The target is Somatic embryogenesis receptor kinase 1, from Pentapetalae.

Target sequence, which may be a single domain: MGSLSRLILSHNPLGGKIPESLGKLGNLFALELQGNGLSGEIPKEPTEAKNLGIVKLSENGLSGEIPEGILNLENLKEFDVSRNELSGKIPRYKIKLSASSFAGNPGLCGDPLAPCNN

Starting nanobody, numbered sequentially along the chain: QVQLQESGGGLVQPGGSLRLSCAASGFTSDDPPMRWYRQAPGEEREFVAFIFEVIDMINYADSVKGRFTISRDNGKNTLYLQMNSLKPEDTAVYFCVATDDYGNDSWGQGTQVTVSS

Predicted complex (target, then binder):
Amino acid sequence: MGSLSRLILSHNPLGGKIPESLGKLGNLFALELQGNGLSGEIPKEPTEAKNLGIVKLSENGLSGEIPEGILNLENLKEFDVSRNELSGKIPRYKIKLSASSFAGNPGLCGDPLAPCNN
Amino acid sequence: QVQLQESGGGLVQPGGSLRLSCAASGFTSDDPPMRWYRQAPGEEREFVAFIFEVIDMINYADSVKGRFTISRDNGKNTLYLQMNSLKPEDTAVYFCVATDDYGNDSWGQGTQVTVSS
């Protein structure tokens, strides 16, 4: 159970929310849930999911802010939350990400998108 | 070799119940994500229900919520779909689907459910 390294279920009409227990998958490297009609917030980064290298959550209805911990995961290589309902300031991150990784979230602001209005 | 075999289909009157089973073998993972799809004649395959117990994720198509229950047998790779309050529009071939760690789907052969009006 804790040995799962990849969860790839892209473009399925799953619906529902990303469960917080996902962060307990300590060996998880790839999380690809794009195009699933998911809603709710991205769970805050739990310490057990520290091996995540690929996070693709685009084309859902995800809301709230991007957790800073997920963008600063040690092994993060690919990140895409485009086309969701995310909001707030994009947290600081170290890896190189283009605007396309965050595009299509009208409530998001800050590098690499337009500056926030405060 | 990954194999999925559905069973439990049949002919039932409106309002009746059926329980579908899907026996899974050949998977290297103990608890892969699994789901049911269905396909009526002349139509596209339609999502029915999804389960991935490792992270407590269970979801249903709106058309079956409250009537269908997806579950798995603890310690076996057997997927179930309990179908209650069946309607003629539930008539379809029902497919069991499992997804491996790399996103590859394996499909069963299907089991026919017919709800006569």

All structures and binding outcomes described here come from computation, not measurement.

What do I55K and G103N do to the starting design? The binder's Ile55, in CDR2, rests on target Pro19, Leu22 and Leu25, and its backbone hydrogen-bonds to Ser21. Gly103, in CDR3, only grazes target Ile8.

Prediction: The variant ranks worse and cannot be placed reliably on the target. A charged lysine probably suits that hydrophobic patch poorly, though either substitution could be responsible.

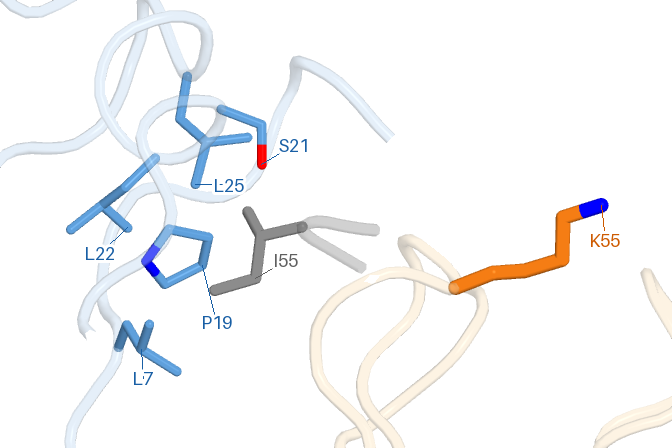
I55K, with the variant overlaid on the earlier pose near target Pro19, Leu22 and Leu25; in close-ups the old side chain is gray, the new one orange and target residues blue. Dashes in these pictures mark polar contacts in a single prediction; the discussion ignores those that don't recur across predictions.

How does F52Y compare with the starting design? Phe52, in the binder's CDR2, lies against target Leu4 and Leu7.

Prediction: Predicted affinity is higher, and F52Y is carried forward. The pose shifts, leaving Tyr52 against target Leu4 and Leu25. Binder Pro33 moves from Leu9 to Leu4, Arg35 trades its hydrogen bond to Asn12 for packing on Leu9, Phe47 reaches Asn12, and Thr99 leaves Leu9. The gain may come from this reseating, since the added hydroxyl has no evident partner.

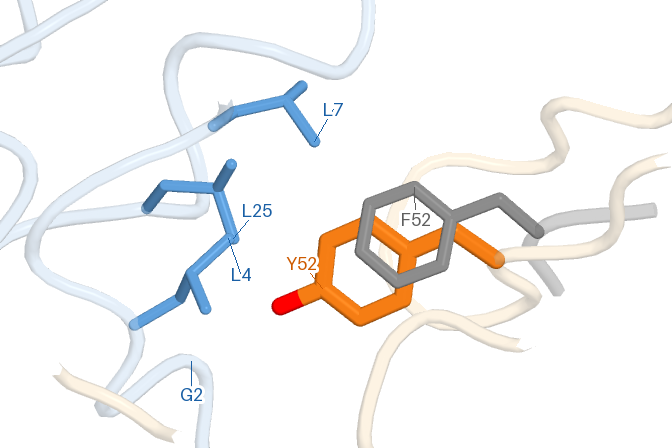
F52Y beside target Leu4, Leu7 and Leu25.

What follows from D31N? Asp31, in the binder's CDR1, has no lasting contact with the target.

Prediction: This design is superior by the score, so D31N stays. Asn31 also makes no lasting contact, but binder Asp101 gains a backbone-to-backbone hydrogen bond with target Arg6. Removing the negative charge may act indirectly; the local contacts offer no explanation.

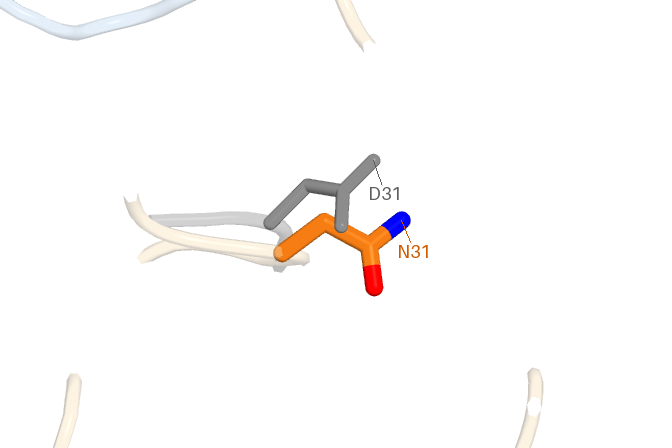
D31N, with no target residue near enough to draw.

What happens with V54L and G103K? The binder's Val54, in CDR2, brushes target Met1, Gly2, Lys24 and Leu25, while Gly103 brushes Arg6.

Prediction: The pair ranks far worse than the best design so far. Leu54 packs on target Leu25 and Lys103 on Ile8, but binder Arg35 leaves Leu9. Asp101 loses its packing on Ser3 and its backbone-to-backbone bond with Ser5, though it gains another hydrogen bond to the Ser5 backbone. A long side chain at 103 may disturb CDR3, but this trial cannot separate the substitutions.

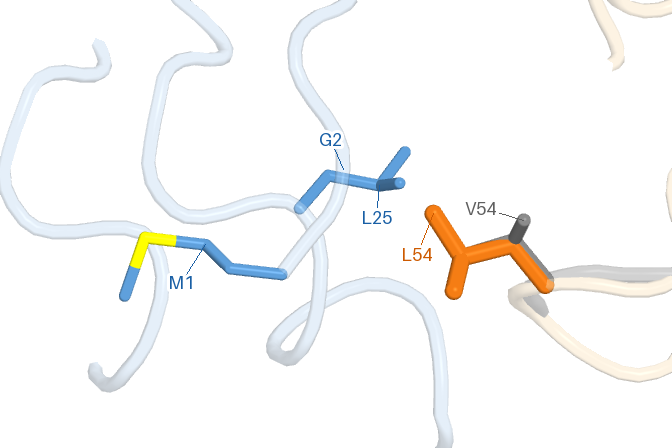
V54L beside target Met1, Gly2 and Leu25.

How do F50D and Y102A fare? Phe50, in the binder's CDR2, covers target Leu9 and Leu14. Tyr102, in CDR3, has only faint contact with Ser5 and Arg6.

Prediction: Predicted affinity is much lower, and no dependable pose emerges. F50D is the likelier cause, because it puts a small, charged group where a ring covered leucines. It is not tested alone, however.

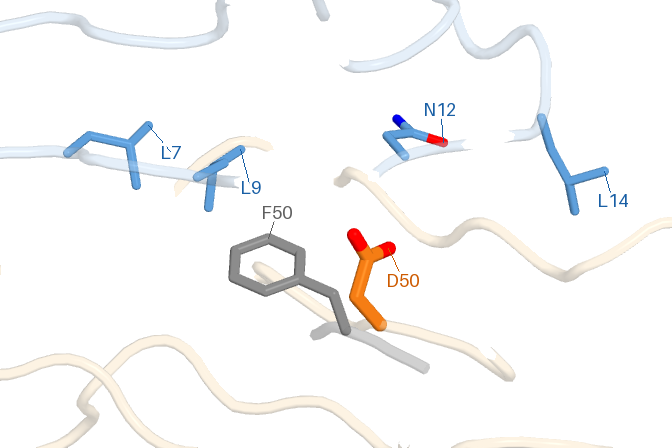
F50D beside target Leu7, Leu9, Asn12 and Leu14.

What about V54F with Y102G? The binder's Val54 sits just within reach of target Met1, Gly2, Lys24 and Leu25, and Tyr102 just within reach of Ser5 and Arg6.

Prediction: The result is expected to be a stronger binder, and both substitutions are kept. Phe54 packs on target Met1, Gly2, Lys24 and Leu25, and its backbone hydrogen-bonds to Lys24. Gly102 remains marginal. The ring plausibly fills space that valine left open, although the gain belongs to the pair.

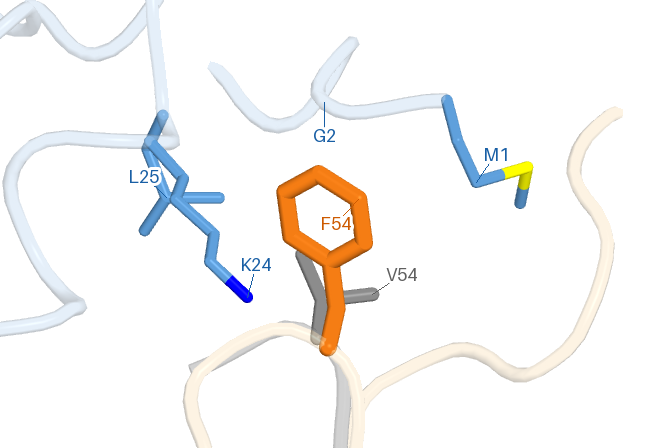
V54F beside target Met1, Gly2, Lys24 and Leu25.

Where do R35G and I55R leave the design? Arg35, in the binder's CDR1, leans on target Leu9. Ile55 packs on Ser21, Leu22 and Leu25, with a backbone hydrogen bond to Ser21.

Prediction: The variant is far inferior by the score, and its position on the target is uncertain. Glycine removes the side chain that covered Leu9, while arginine at 55 brings charge to a leucine-rich patch. Either could be costly.

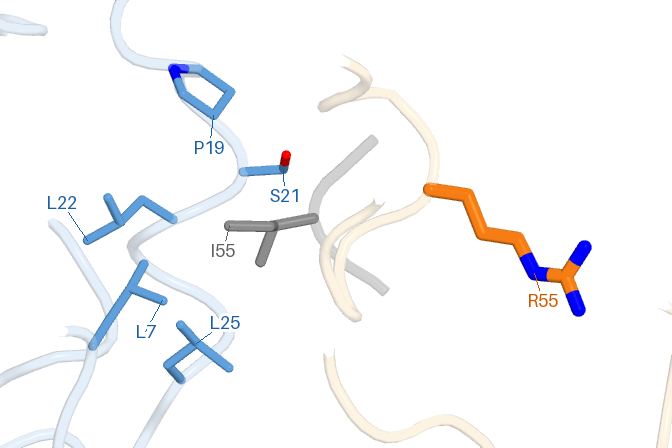
I55R, with the variant overlaid on the earlier pose near target Ser21, Leu22 and Leu25.

What does D101Y do on its own? Asp101, in the binder's CDR3, hydrogen-bonds to target Ser3 and packs on Ser3 and Leu4. Its backbone pairs with those of Ser5 and Arg6.

Prediction: A weaker binder is expected. Tyr101 keeps the backbone bonds and the packing on Ser3, but loses the hydrogen bond to Ser3 and the contact with Leu4. A short carboxylate seems better placed than a bulky ring to engage that serine.

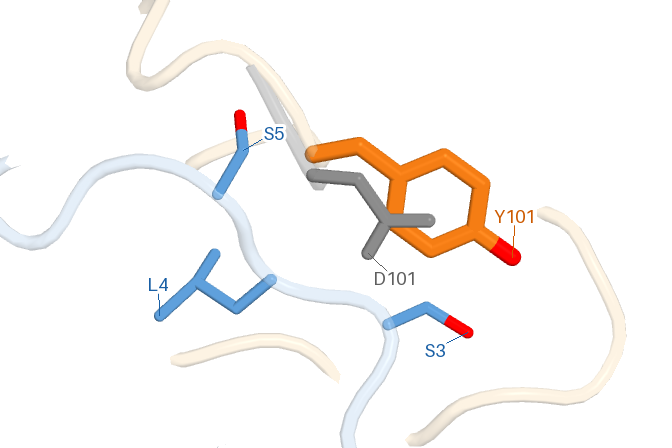
D101Y beside target Ser3, Leu4 and Ser5.

How does the design respond to I55H and G102H? The binder's Ile55 sits on target Ser21, Leu22 and Leu25, and Gly102 skims Ser5 and Arg6.

Prediction: It ranks much worse, with no trustworthy pose. Lysine, arginine and now histidine at 55 have each come with an unresolved pose. Each had a companion substitution, but the pattern suggests that this helical part of the target prefers a nonpolar partner.

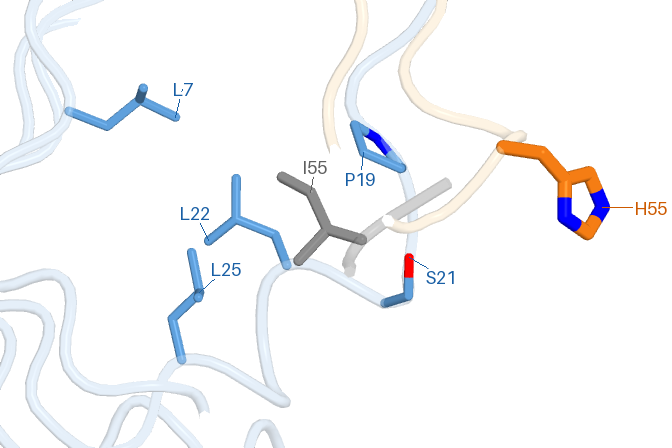
I55H, with the variant overlaid on the earlier pose near target Pro19, Leu22 and Leu25.

What is the effect of Y52W with D101T? The binder's Tyr52 contacts target Leu4 and Leu25. Asp101 hydrogen-bonds to Ser3, touches Leu4 and pairs its backbone with Ser5 and Arg6.

Prediction: Predicted affinity falls far below that of the best design so far. Trp52 adds contacts with target Met1 and Leu7, and binder Asn59 gains a hydrogen bond to the Leu14 backbone. Thr101, however, loses the bonds to Ser3 and Arg6 and the packing on Leu4. Those losses may outweigh the added contacts, or tryptophan may itself fit poorly.

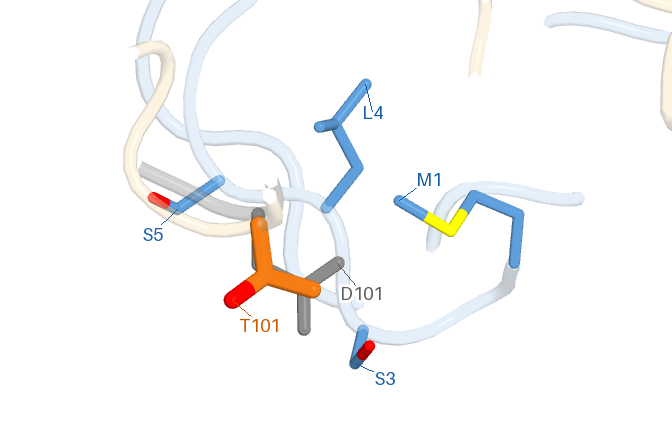
D101T beside target Met1, Ser3, Leu4 and Ser5.

And Y52N alone? The ring of the binder's Tyr52 rests against target Leu4 and Leu25.

Prediction: This is expected to be a much weaker binder, and no reliable pose is found. Here the cost belongs to a single position. Asparagine is probably too small and too polar to cover the leucines as phenylalanine or tyrosine does.

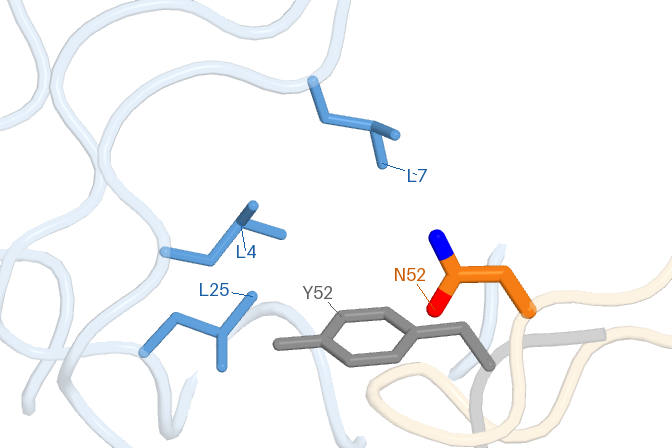
Y52N beside target Leu4, Leu7 and Leu25.

What comes of N59Y and G102Y? Asn59, in the binder's CDR2, touches target Leu14 and hydrogen-bonds to the Gly15 backbone. Gly102 makes little contact with Ser5 and Arg6.

Prediction: The pair ranks better and is carried forward, returning position 102 to its original tyrosine. Tyr59 spreads over target Leu14, Gly15, Gly16 and Leu38 and hydrogen-bonds to the Lys17 backbone. Binder Met57 gains Leu7, while Phe54 stops packing on Lys24. Tyr102 remains peripheral, so the likelier contributor is Tyr59, whose flat ring can lie close to a glycine-rich loop.

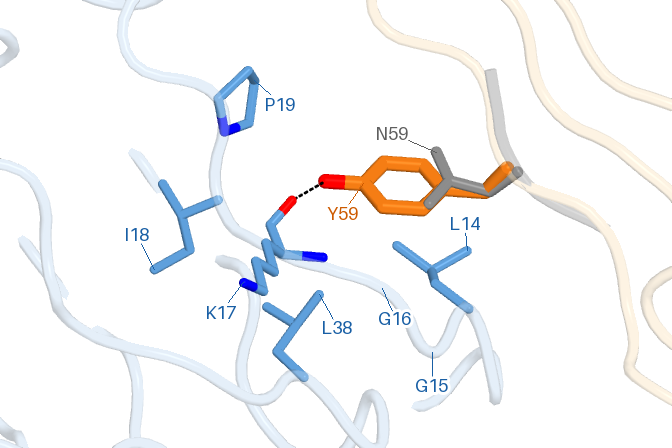
N59Y beside target Leu14, Gly15, Gly16, Lys17 and Leu38.

How do P33M and M57I compare with the best design so far? Pro33, in the binder's CDR1, touches target Leu4. Met57, in CDR2, spans Leu7 and Pro19.

Prediction: The score puts this variant far lower. Met33 reaches both Leu4 and Leu7, but Ile57 keeps only Pro19, and binder Tyr59 loses target Gly16. Branched isoleucine may lack methionine's reach, and removing proline may loosen CDR1. Nonpolar character alone appears insufficient.

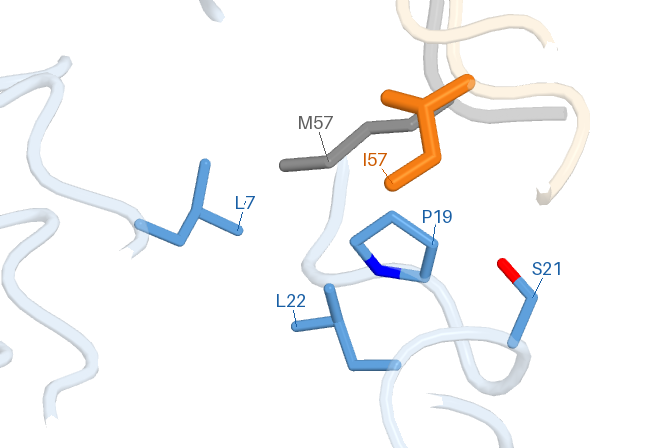
M57I beside target Leu7, Pro19, Ser21 and Leu22.

What changes with F54V and G103E? The binder's Phe54 packs on target Met1, Gly2 and Leu25, while Gly103 grazes Arg6 and Ile8.

Prediction: A far weaker binder is expected. Val54 retains only Met1. Glu103 packs on target Arg6 and Ile8 and forms a salt bridge with Arg6, yet binder Asp101 loses its hydrogen bond and packing with Ser3, and framework Tyr37 stops packing on Asn12. The salt bridge apparently cannot make up for the smaller side chain at 54, a disturbed CDR3, or both.

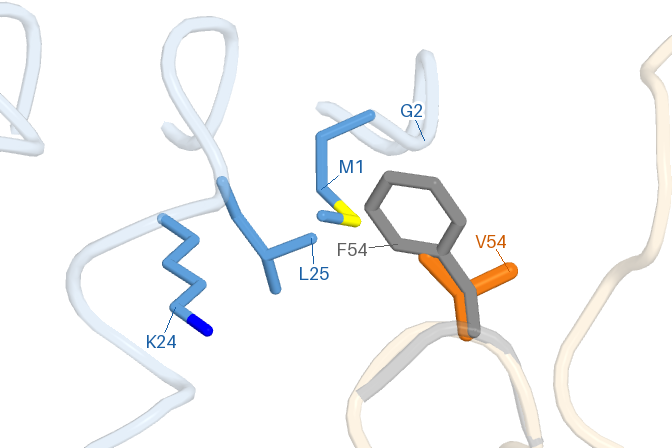
F54V beside target Met1, Gly2, Lys24 and Leu25.

What do Y59W and D100Y bring? The binder's Tyr59 covers target Leu14, Gly15, Gly16 and Leu38 and bonds to the Lys17 backbone. Asp100, in CDR3, lightly touches Leu4 and Arg6.

Prediction: Predicted affinity is much lower. Trp59 keeps Leu14, Leu38 and the Lys17 bond, but exchanges the glycines for Leu9, Pro19 and Leu33. Tyr100 only brushes Leu4. Binder Phe50 gains target Leu7 as Met57 loses it, and Asp101 lets go of Ser3. Either larger ring may push its neighbors out of place.

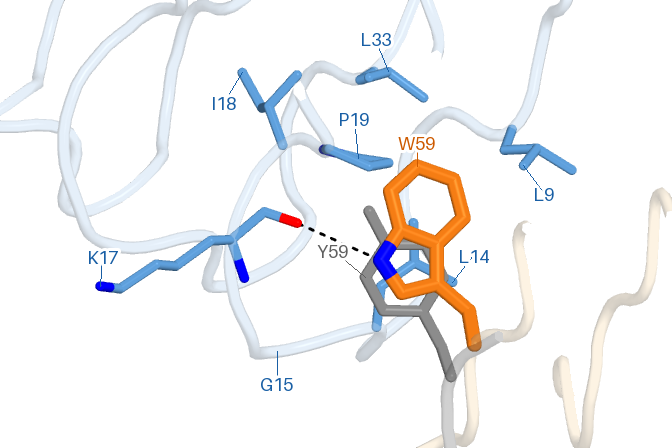
Y59W beside target Leu9, Leu14, Lys17, Pro19 and Leu33.

How does D101Y fare alongside Y102F? The binder's Asp101 holds target Ser3 through a hydrogen bond, packs on Ser3 and Leu4, and pairs with the Ser5 and Arg6 backbone. Tyr102 skims Ser5 and Arg6.

Prediction: The variant is inferior by the score. Tyr101 packs on Ser3, Leu4 and Ser5 and keeps its backbone pairing with Ser5, but the bonds to Ser3 and Arg6 are gone. Phe102 only grazes Arg6. Every replacement of Asp101 has lost the Ser3 hydrogen bond, which suggests that this bond matters.

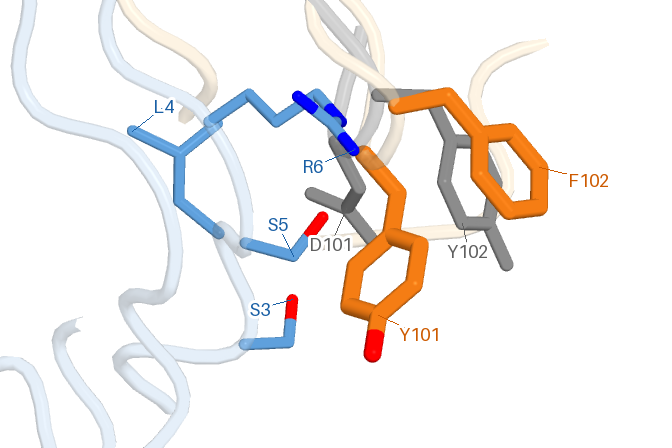
D101Y and Y102F beside target Ser3, Leu4, Ser5 and Arg6.

What does G103Q do by itself? The binder's Gly103 has only glancing contact with target Arg6 and Ile8.

Prediction: It ranks far worse. Gln103 packs on Arg6 and Ile8, but binder Arg35 leaves target Leu9, Tyr37 stops packing on Asn12, and Asp101 loses its backbone pairing with Ser5. Glycine's small size or flexibility probably lets CDR3 settle against the target. This would also fit the earlier results with asparagine, lysine and glutamate here.

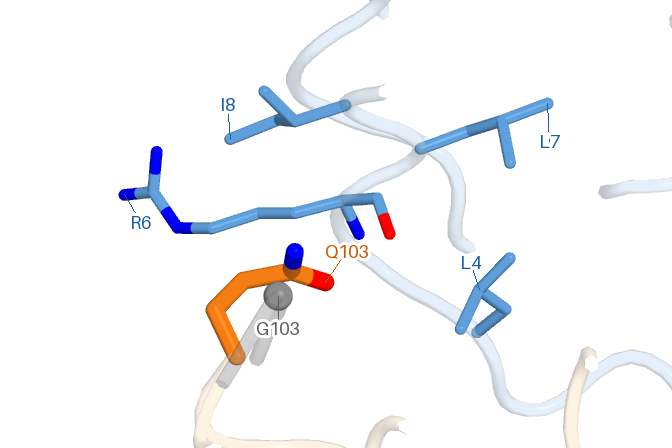
G103Q beside target Leu4, Arg6, Leu7 and Ile8.

What is the result of R35N? The binder's Arg35 lies against target Leu9.

Prediction: Predicted affinity is lower. Asn35 hardly reaches Leu9, and binder Tyr37 loses its packing on target Asn12. Arginine's long aliphatic stem probably supplies a contact that the shorter asparagine cannot.

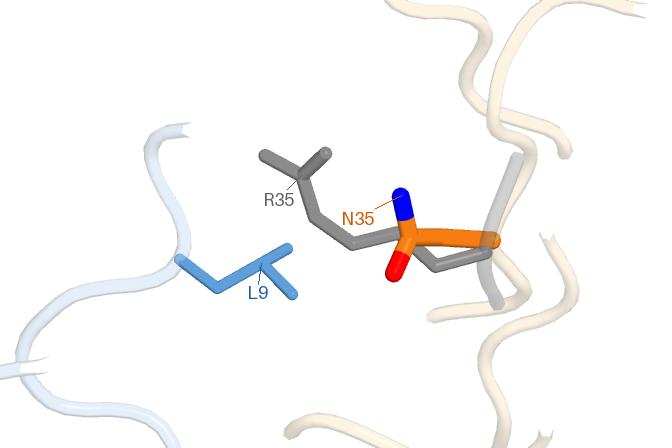
R35N beside target Leu9.

The best design overall is the one reached with N59Y and G102Y. It differs from the start by D31N, F52Y, V54F and N59Y, ranks far better, and has a confidently predicted interface.

Final sequence: QVQLQESGGGLVQPGGSLRLSCAASGFTSDNPPMRWYRQAPGEEREFVAFIYEFIDMIYYADSVKGRFTISRDNGKNTLYLQMNSLKPEDTAVYFCVATDDYGNDSWGQGTQVTVSS

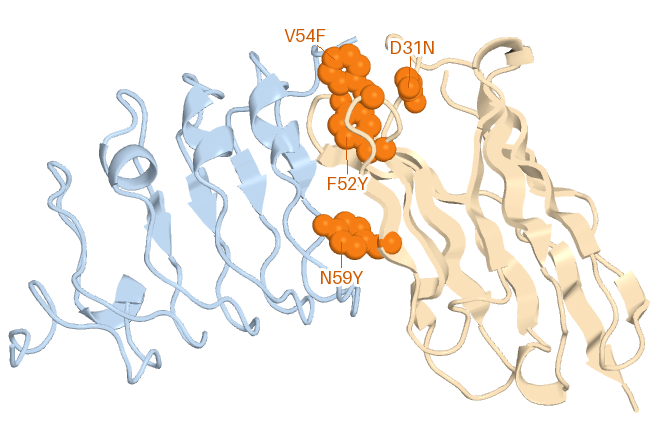
The final complex, with the target pale blue, the binder pale orange and side chains that differ from the start as orange spheres.

Against this target, the predictions favor a broad aromatic and nonpolar face built around CDR2. That means Phe50 on target Leu9, Tyr52 on Leu4 and Leu25, Phe54 on Met1, Gly2 and Leu25, Ile55 on the helix at Ser21 and Leu22, and Met57 across Leu7 and Pro19. Tyr59 covers the loop from Leu14 to Gly16 and bonds to the Lys17 backbone. Binder Pro33 and the long Arg35 add packing on Leu4 and Leu9, while framework Tyr37 and Phe47 meet the loop around Asn12.

In CDR3, the predictions favor aspartate at 101, bonded to target Ser3 and paired with the Ser5 and Arg6 backbone, and glycine at 103. Position 102 is peripheral, and away from the interface asparagine is preferred to aspartate at 31.

The clearest things to avoid are a small polar residue at 52, a shorter side chain at 35, a bulky ring at 101 and a long side chain at 103. Paired substitutions also argue, less firmly, against charged or polar residues at 50 and 55 and tryptophan at 52 or 59. New contacts, even a salt bridge, tend to bring no predicted benefit when the hold of Asp101 on the target weakens with them.